# Fitting a Helical Minibinder to a Peptidase A2 Domain

A protein surface that mixes charged side chains with exposed rings and stretches of loop poses a double problem. A binder must cover the nonpolar groups closely enough to displace water, yet avoid burying a charge or a backbone amide without a partner. The site considered here, on a peptidase A2 domain-containing protein from Desulfobacterales, was of this kind. Every structure described was a computer model, and every effect on binding came from calculation rather than experiment.

The target sequence was: MRYNLPFIKIKVGYRNLSIDIPNILLDTGSATTILNADILYSIGVKPEANDTTAQIVGIGGEESVYHKIIDFIQIENKLLYDFKIDVGILDYGFEIDGILGMDFLLEANAIIDLKKKVILF

The 94-residue minibinder began as: SRKNLTKEELAEIDKIARAKAKAIKAYMKKLGVKLDKEEEDEIIDFVAAYREERGTEKELLAAFRMFIYLSFRANGAKLTKAILDKIVEMFTSN

The predicted pose of the binder on its target:
């Protein structure tokens, strides 16, 4: 019935593999969506010679990420294709598998209903 | 950077890249990290990109370090600073 905001479950696909990622923090204060590098490695998402990188400021401070275009990202029935993500080694003091940022929310035309604790598309 | 490489220069770079990737793969195998063919090919691409001076050295090294780190983690192997520095030296040396 409801998402457990601020945490949600997503599905990510890359080539012929996909994976459910359950502990994604919804964060309207993040410009980008950032996903856990170890989890994405399990479906073949890896740094490549032509990938760009960046330093980003996250919950635990500054960290390095590499960029990847994944085949899809999905929440419930909403699916975005060819979506650019940041991939980082998320070493926070608590377990977070990723951050869903404004890039997804804007592209998905998301509505956040704080009263019902749900995200709508 | 050296954008206008001859066919002979590109062939020499490919030869060096394959030799370095093989050496790095063998070193990592001794440490409990077994790379498959696709991963070896990616190391070849990293070395080739480095020697062709494509893009920035800073970004290439950052991506390569993350590749190595994730390879060790996926194999449950311990990566120390000394080991990473050694692999990076193998990558960057002549």
């Amino acid at each position: 019935m409801r998402y457990n905001l601020p945490f949600i479950k997503i599905k990510v696909g890359y080539r012929n593999l996909s994976i459910d990622i359950p502990n994604i923090l919804l964060d309207t204060g993040s410009a980008t969506t950032i996903l856990n590098a170890d989890i994405l490695y399990s479906i073949g998402v890896k740094p490549e010679a032509n990938d760009t990188t960046a330093q980003i400021v996250g919950i635990g401070g500054e960290e390095s990420v590499y960029h990847k275009i994944i085949d899809f990202i999905q929440i419930e029935n909403k699916l975005l294709y060819d979506f650019k993500i940041d991939v980082g080694i998320l070493d926070y003091g608590f377990e977070i598998d990723g951050i869903l940022g404004m890039d997804f929310l804007l592209e998905a035309n998301a509505i956040i209903d704080l009263k019902k604790k749900v995200i709508l598309f | 950077s050296r954008k206008n490489l001859t066919k002979e220069e590109l062939a020499e770079i490919d030869k060096i890249a394959r030799a370095k990737a093989k050496a790095i793969k063998a070193y990592m195998k001794k440490l409990g990290v077994k790379l498959d063919k696709e991963e070896e090919d990616e190391i070849i691409d990293f070395v080739a990109a480095y020697r062709e001076e494509r893009g920035t050295e800073k970004e290439l090294l950052a991506a390569f370090r993350m590749f190595i780190y994730l390879s060790f983690r996926a194999n449950g192997a311990k990566l120390t600073k000394a080991i990473l520095d050694k692999i990076v030296e193998m990558f960057t040396s002549n």

The binder met the target with its second and third helices. On helix 2, Glu38 and Glu39 formed salt bridges with target Arg15 and Lys46, respectively. Helix 3 lay across both the target helix bearing Ala37, Asp38 and Tyr41 and the target loop containing Pro47, and it reached strand residues including Thr53 and Tyr66. Each step tested one binder mutation against the parent sequence, meaning the best design up to that point. Only a mutation that improved on the parent sequence was carried forward.

## Step 1: A74L

Adding A74L to the binder was predicted to weaken binding. Ala74, on helix 3, had rested against target Tyr41, whereas the leucine variant could not be placed reliably on the target. The branched side chain may have had an awkward shape for this spot. Alanine was retained.

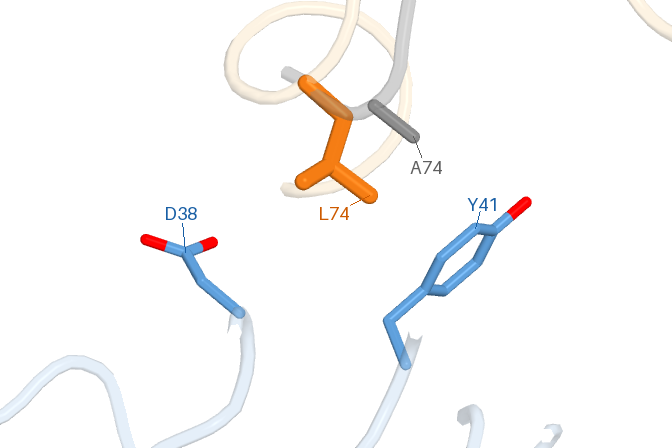
A74L beside target Asp38 and Tyr41, with the old side chain in gray, the new one in orange and target residues in blue. Dashes in these pictures mark polar contacts in a single prediction; the text goes by what most predictions agree on, which may be fewer bonds.

## Step 2: R73Y

With R73Y, the complex was expected to form far less readily. Arg73 of helix 3 had made a salt bridge with target Asp38, which a neutral phenol cannot reproduce. No dependable model of the new complex emerged, but loss of the charge pair was a plausible cause. The mutation was discarded.

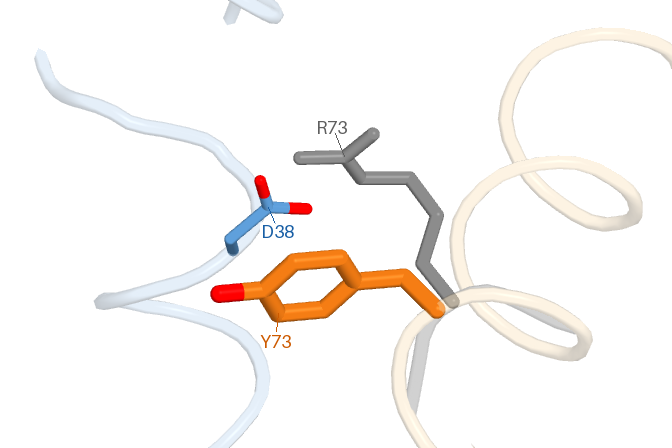
R73Y shown with target Asp38.

## Step 3: M66Q

The binder bearing M66Q performed about like the parent sequence in the calculations. Met66, on helix 3, had touched target Thr53, Val65 and Tyr66. Glutamine kept the Tyr66 contact and exchanged the others for Pro47 and Ser64. Its similar length and flexibility apparently let it substitute despite its polar tip. With nothing gained, methionine stayed.

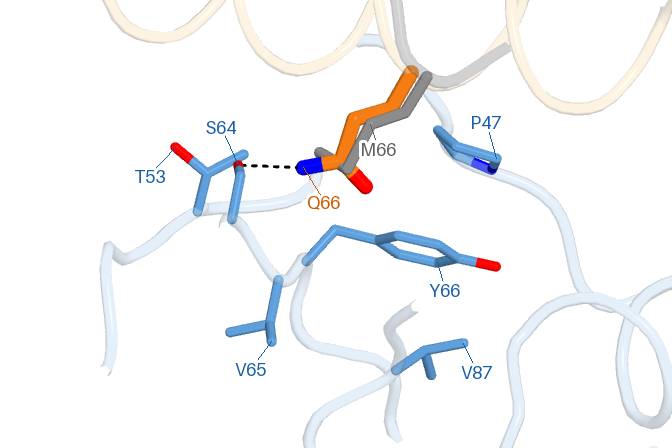
M66Q among target Pro47, Thr53, Ser64, Val65, Tyr66 and Val87.

## Step 4: M66H

Once M66H was made, the modelled interaction was severely undermined. The variant's position on the target was too uncertain to show what replaced the methionine contacts. A rigid imidazole ring probably could not follow the surface around target Tyr66 as methionine and glutamine had. The parent sequence was unchanged.

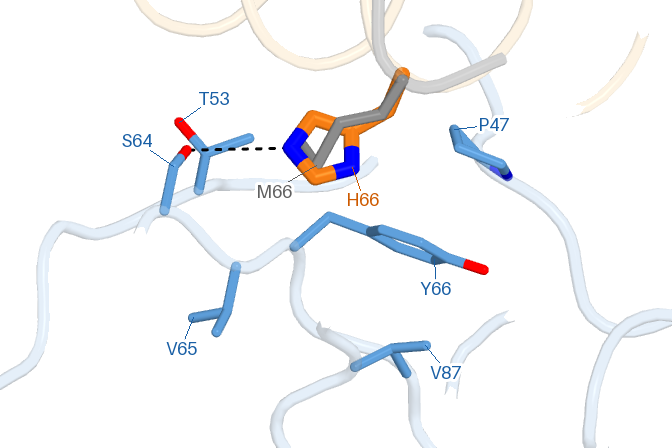
M66H with target Pro47, Thr53, Ser64, Val65, Tyr66 and Val87.

## Step 5: M66S

The predicted outcome of M66S for engagement of the target was a large loss. No trustworthy arrangement was found, but serine was presumably too short to reach the surface that binder Met66 had covered. Since glutamine was tolerated, polarity alone was an unlikely explanation. Methionine was again kept.

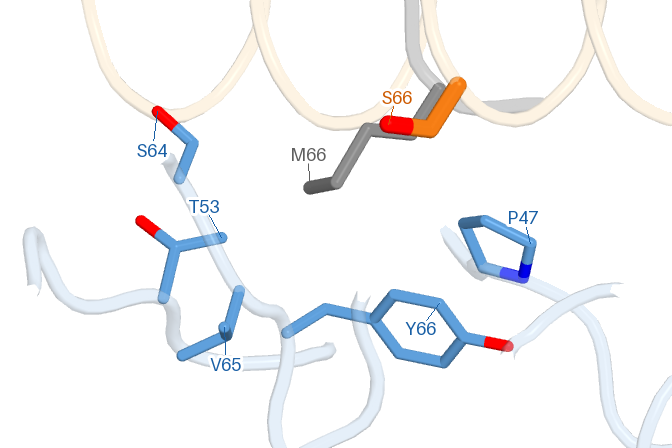
M66S near target Pro47, Thr53, Ser64, Val65 and Tyr66.

## Step 6: S71W

Introducing S71W was expected to make binding much weaker. Ser71, on helix 3, had only grazed target Tyr41, and the tryptophan variant had no well-defined placement. A light contact need not imply an empty pocket, and the indole may have demanded more room than existed. Serine remained.

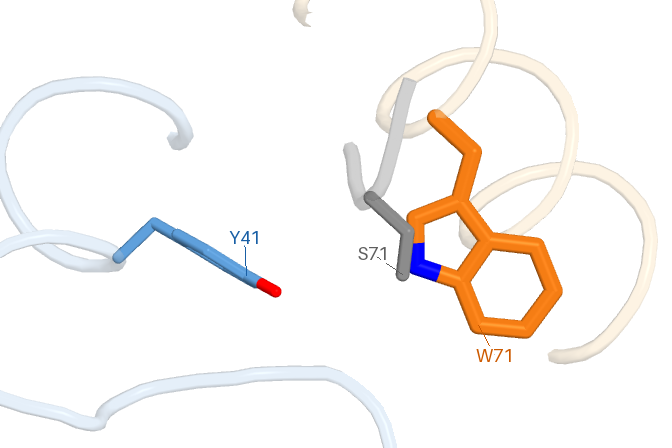
S71W next to target Tyr41.

## Step 7: A63Y

When the binder underwent A63Y, its complex was predicted to form much less readily. Ala63 of helix 3 had sat just within reach of target Pro47, Glu48 and Thr53. The new geometry was unresolved, although a long, rigid phenol may have fitted poorly among those residues. Tyrosine was not adopted.

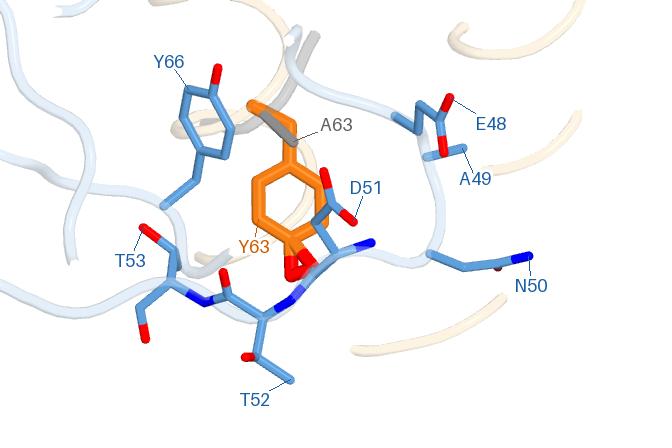
A63Y with the target segment from Glu48 to Thr53 and target Tyr66.

## Step 8: F46Y

The binder bearing F46Y fell far below the parent sequence in predicted binding. Phe46, on helix 2, had lain against target Glu48 and Ala49. Tyrosine adds only a hydroxyl, yet the variant could not be docked with confidence. That group may have been crowded, or shielded from water without a partner. Phenylalanine stayed.

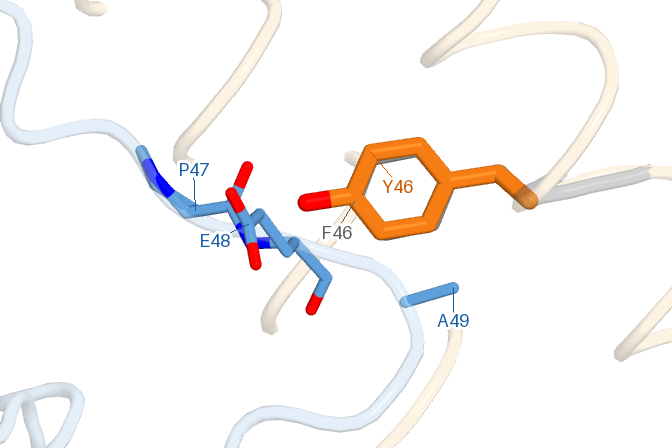
F46Y, laid onto the earlier design's pose, beside target Pro47, Glu48 and Ala49.

## Step 9: R73M

With R73M in place, the computed interaction was weakened and the binding geometry became uncertain. Methionine resembles the flexible stem of arginine but offers no charge to target Asp38. Together with R73Y, this suggested that the salt bridge mattered, and binder Arg73 was retained.

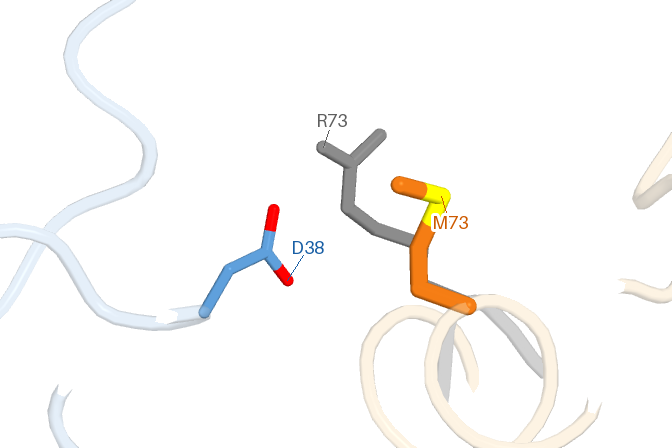
R73M opposite target Asp38.

## Step 10: S71R

The computed result of S71R was a large loss of engagement. No reliable contacts could be assigned to the arginine where serine had brushed target Tyr41. Arginine and tryptophan differ chemically but are both large, so limited space was the simplest inference. The mutation was dropped.

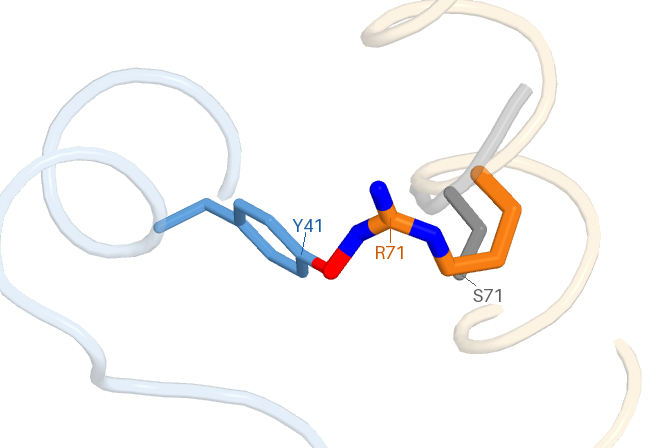
S71R alongside target Tyr41.

## Step 11: L70D

Adding L70D was predicted to weaken binding greatly. Leu70 of helix 3 had nestled against target Ala37, Tyr41 and Pro47, and the variant gave no convincing complex. Aspartate would put a charge on this largely nonpolar patch, near the like charge of target Asp38, probably at a high cost in lost hydration. Leucine was kept.

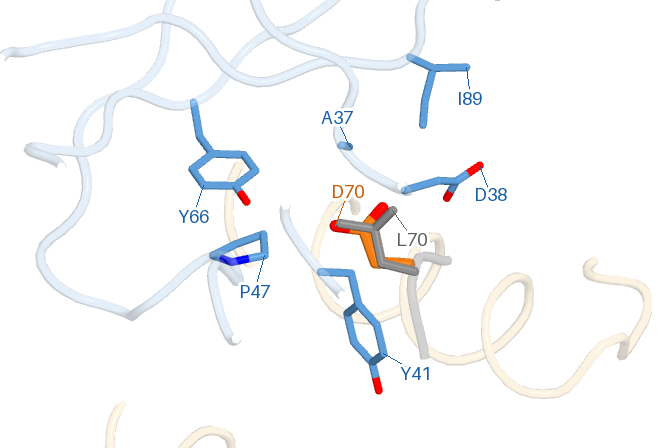
L70D among target Ala37, Asp38, Tyr41, Pro47, Tyr66 and Ile89.

## Step 12: L60M

After L60M, the complex was expected to form about as readily as before. Leu60, on helix 3, had touched target Ala49, whereas methionine made no consistent contact with the target. The original contact therefore seemed to contribute little. The parent sequence stood.

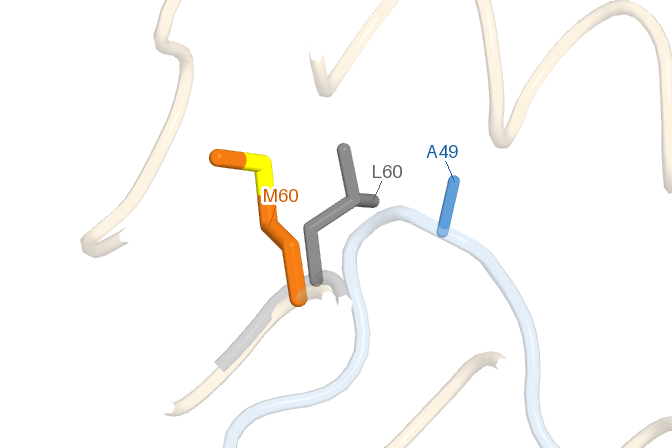
L60M shown with target Ala49.

## Step 13: A74Y

The binder carrying A74Y roughly matched the parent sequence in predicted binding. Tyrosine preserved alanine's contact with target Tyr41 and also reached target Ser42, without evident benefit. Size alone thus could not account for the earlier result with leucine, and the contacts left the difference unexplained. Alanine remained.

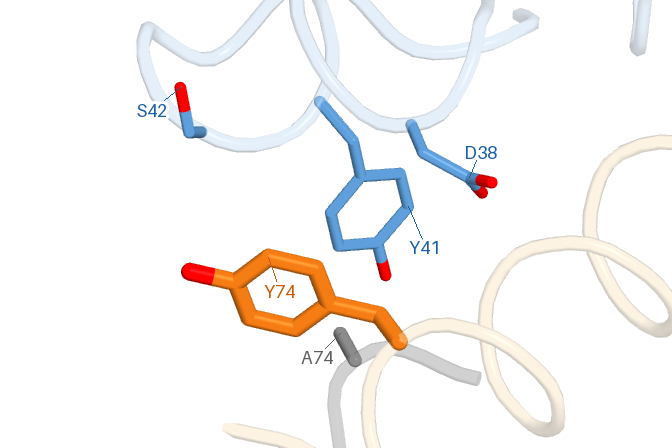
A74Y near target Asp38, Tyr41 and Ser42.

## Step 14: F46K

Once F46K was made, the predicted interaction was badly undermined. Lysine might in principle have paired with target Glu48, but no credible complex supported that idea. The broad face of phenylalanine on target Glu48 and Ala49 was apparently worth more than a complementary charge, and the ring was retained.

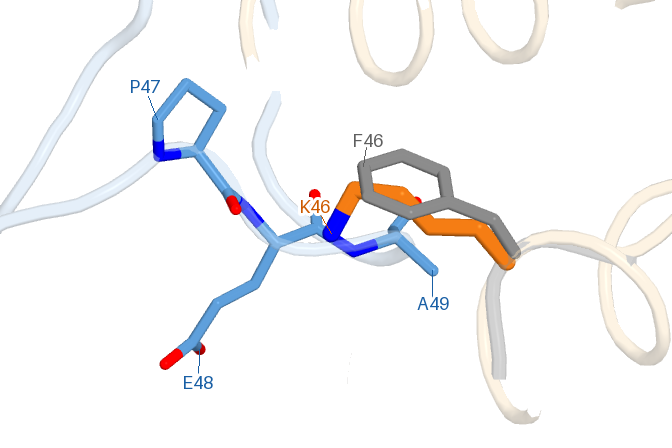
F46K, superimposed on the earlier design's pose, with target Pro47, Glu48 and Ala49.

## Step 15: F46V

The modelled outcome of F46V was a large loss, with the binder's placement left in doubt. Valine is nonpolar, but it is short and less favorable in a helix, and it probably could not cover target Glu48 and Ala49. The replacements at this position together pointed to a need for both reach and a nonpolar ring. Binder Phe46 stayed.

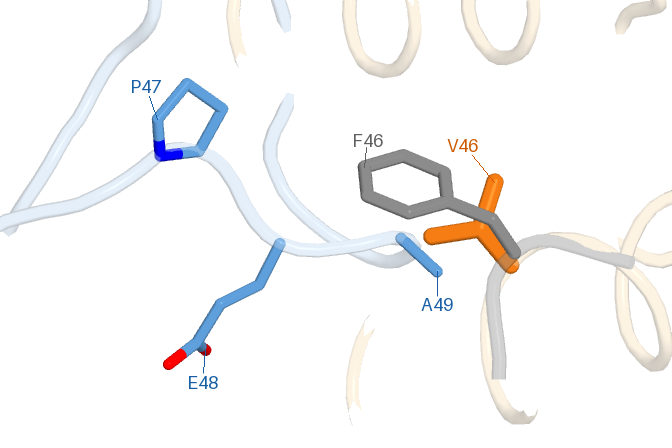
F46V, overlaid on the earlier design's pose, near target Pro47, Glu48 and Ala49.

## Step 16: A62T

Adding A62T was predicted to make binding tighter. Ala62, on helix 3, had scarcely reached target Thr53, whereas threonine packed against it. Binder Met66 meanwhile gave up its own contact with Thr53. The slightly larger side chain presumably closed a gap beside the target strand, and A62T entered the parent sequence.

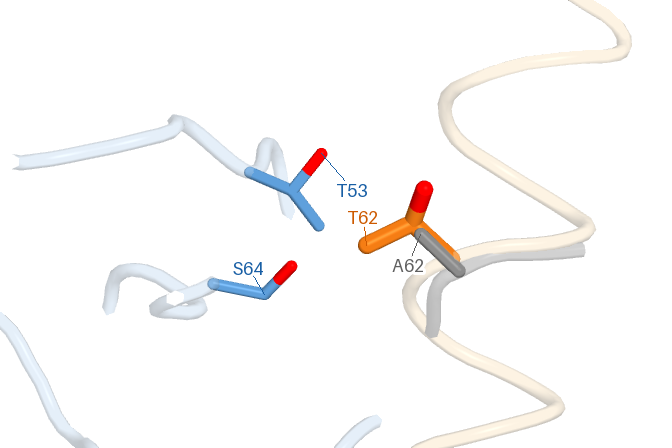
A62T beside target Thr53 and Ser64.

## Step 17: T62N

With T62N, the complex was expected to form less readily. Asparagine still lay against target Thr53, so that contact did not explain the decline. Elsewhere, binder Arg73 gained a contact with target Ile89, while Arg54, in a binder loop, lost its hydrogen bond to target Asn50. That exchange may have been unfavorable. Threonine was kept.

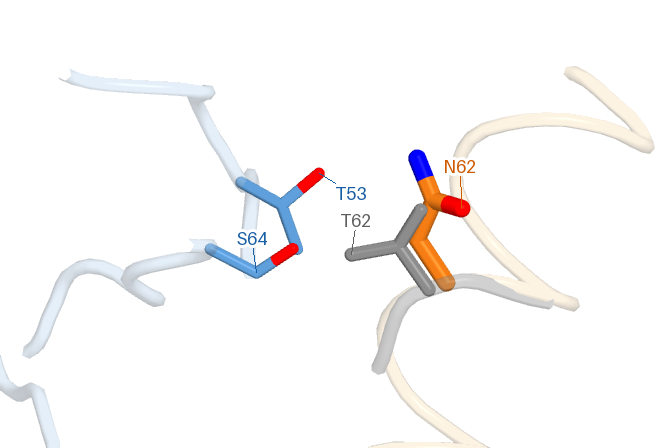
T62N with target Thr53 and Ser64.

## Step 18: F67L

The binder bearing F67L outperformed the parent sequence in the calculations. At this helix 3 position, leucine rested on target Pro47, as phenylalanine had. The differences lay a turn away, where binder Leu70 gained a contact with target Asp38 and binder Ser71 formed a hydrogen bond to target Tyr41. The smaller side chain may have let the helix settle closer. F67L was carried forward with A62T.

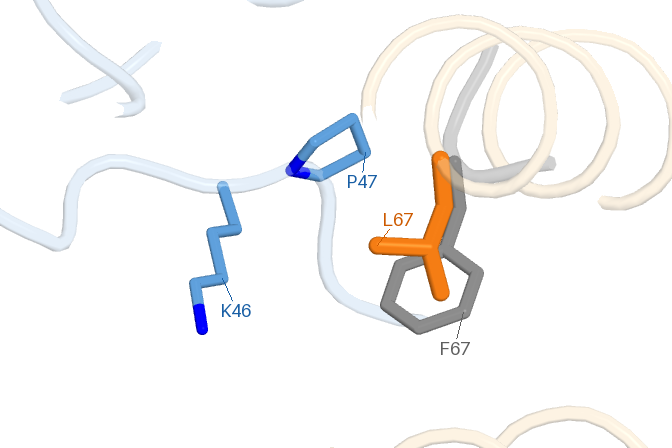
F67L near target Lys46 and Pro47.

## Step 19: A63L

Once A63L was made, the modelled interaction was strengthened. Where alanine had made only glancing contacts, leucine packed against target Pro47, Asp51, Thr53 and Tyr66. Binder Thr62 lost its contact with target Thr53, and binder Met66 withdrew from target Ser64 and Val65, but filling the space between loop and strands apparently outweighed those losses. Leucine may have suited that space better than the longer, flat tyrosine, although the two were tested in different parent sequences. A63L was retained.

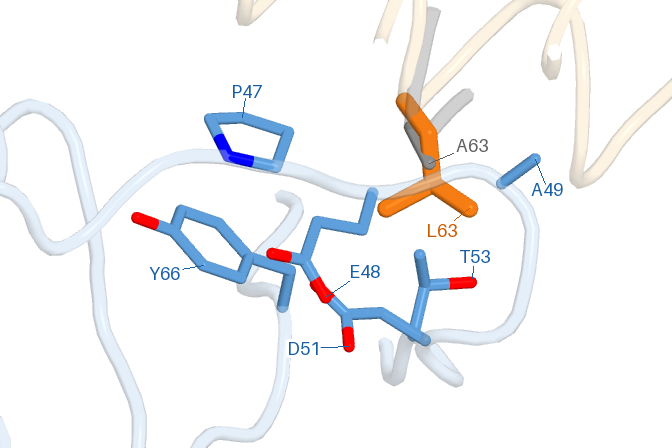
A63L among target Pro47, Glu48, Ala49, Asp51, Thr53 and Tyr66.

## The resulting design

The best design in the series carried A62T/A63L/F67L. Its predicted binding was far better than that of the starting design, and its interface was modelled with confidence.

Its sequence was: SRKNLTKEELAEIDKIARAKAKAIKAYMKKLGVKLDKEEEDEIIDFVAAYREERGTEKELLTLFRMLIYLSFRANGAKLTKAILDKIVEMFTSN

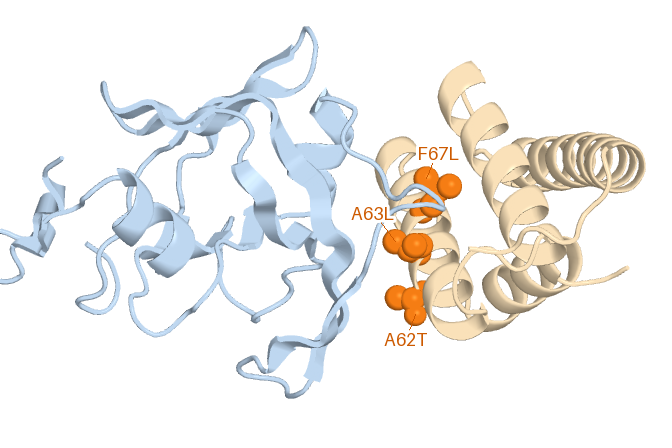
The whole final complex, with the target in pale blue, the binder in pale orange and the side chains of A62T/A63L/F67L as orange spheres.

## What the target wanted from a binder

The predictions favored an aliphatic core on helix 3, with binder Leu63, Leu67 and Leu70 gathered around target Pro47, and Phe46 of helix 2 covering the target loop from Pro47 to Ala49. Binder position 66 called for a long, flexible side chain, methionine or glutamine, against target Tyr66. Threonine was preferred at position 62, although its contact with target Thr53 did not persist, and a small serine suited position 71, where it could bond to target Tyr41.

Polar contacts surrounded this core. The calculations favored a positive charge at binder position 73, facing target Asp38. In the final model, binder Asp36 and Glu39 also paired with target Lys46, and binder Glu38 with target Arg15, while binder Arg54 and Glu59 formed hydrogen bonds to target Asn50 and Thr53, respectively. These further positions were never varied, so their importance remained untested.

The predictions argued against a carboxylate at binder position 70, bulk at 71, a neutral residue at 73, histidine or serine at 66, tyrosine at 63, asparagine at 62, leucine at 74, and every replacement tried for Phe46. On the whole, they favored closely fitting side chains of moderate size along helix 3 over the addition of large rings.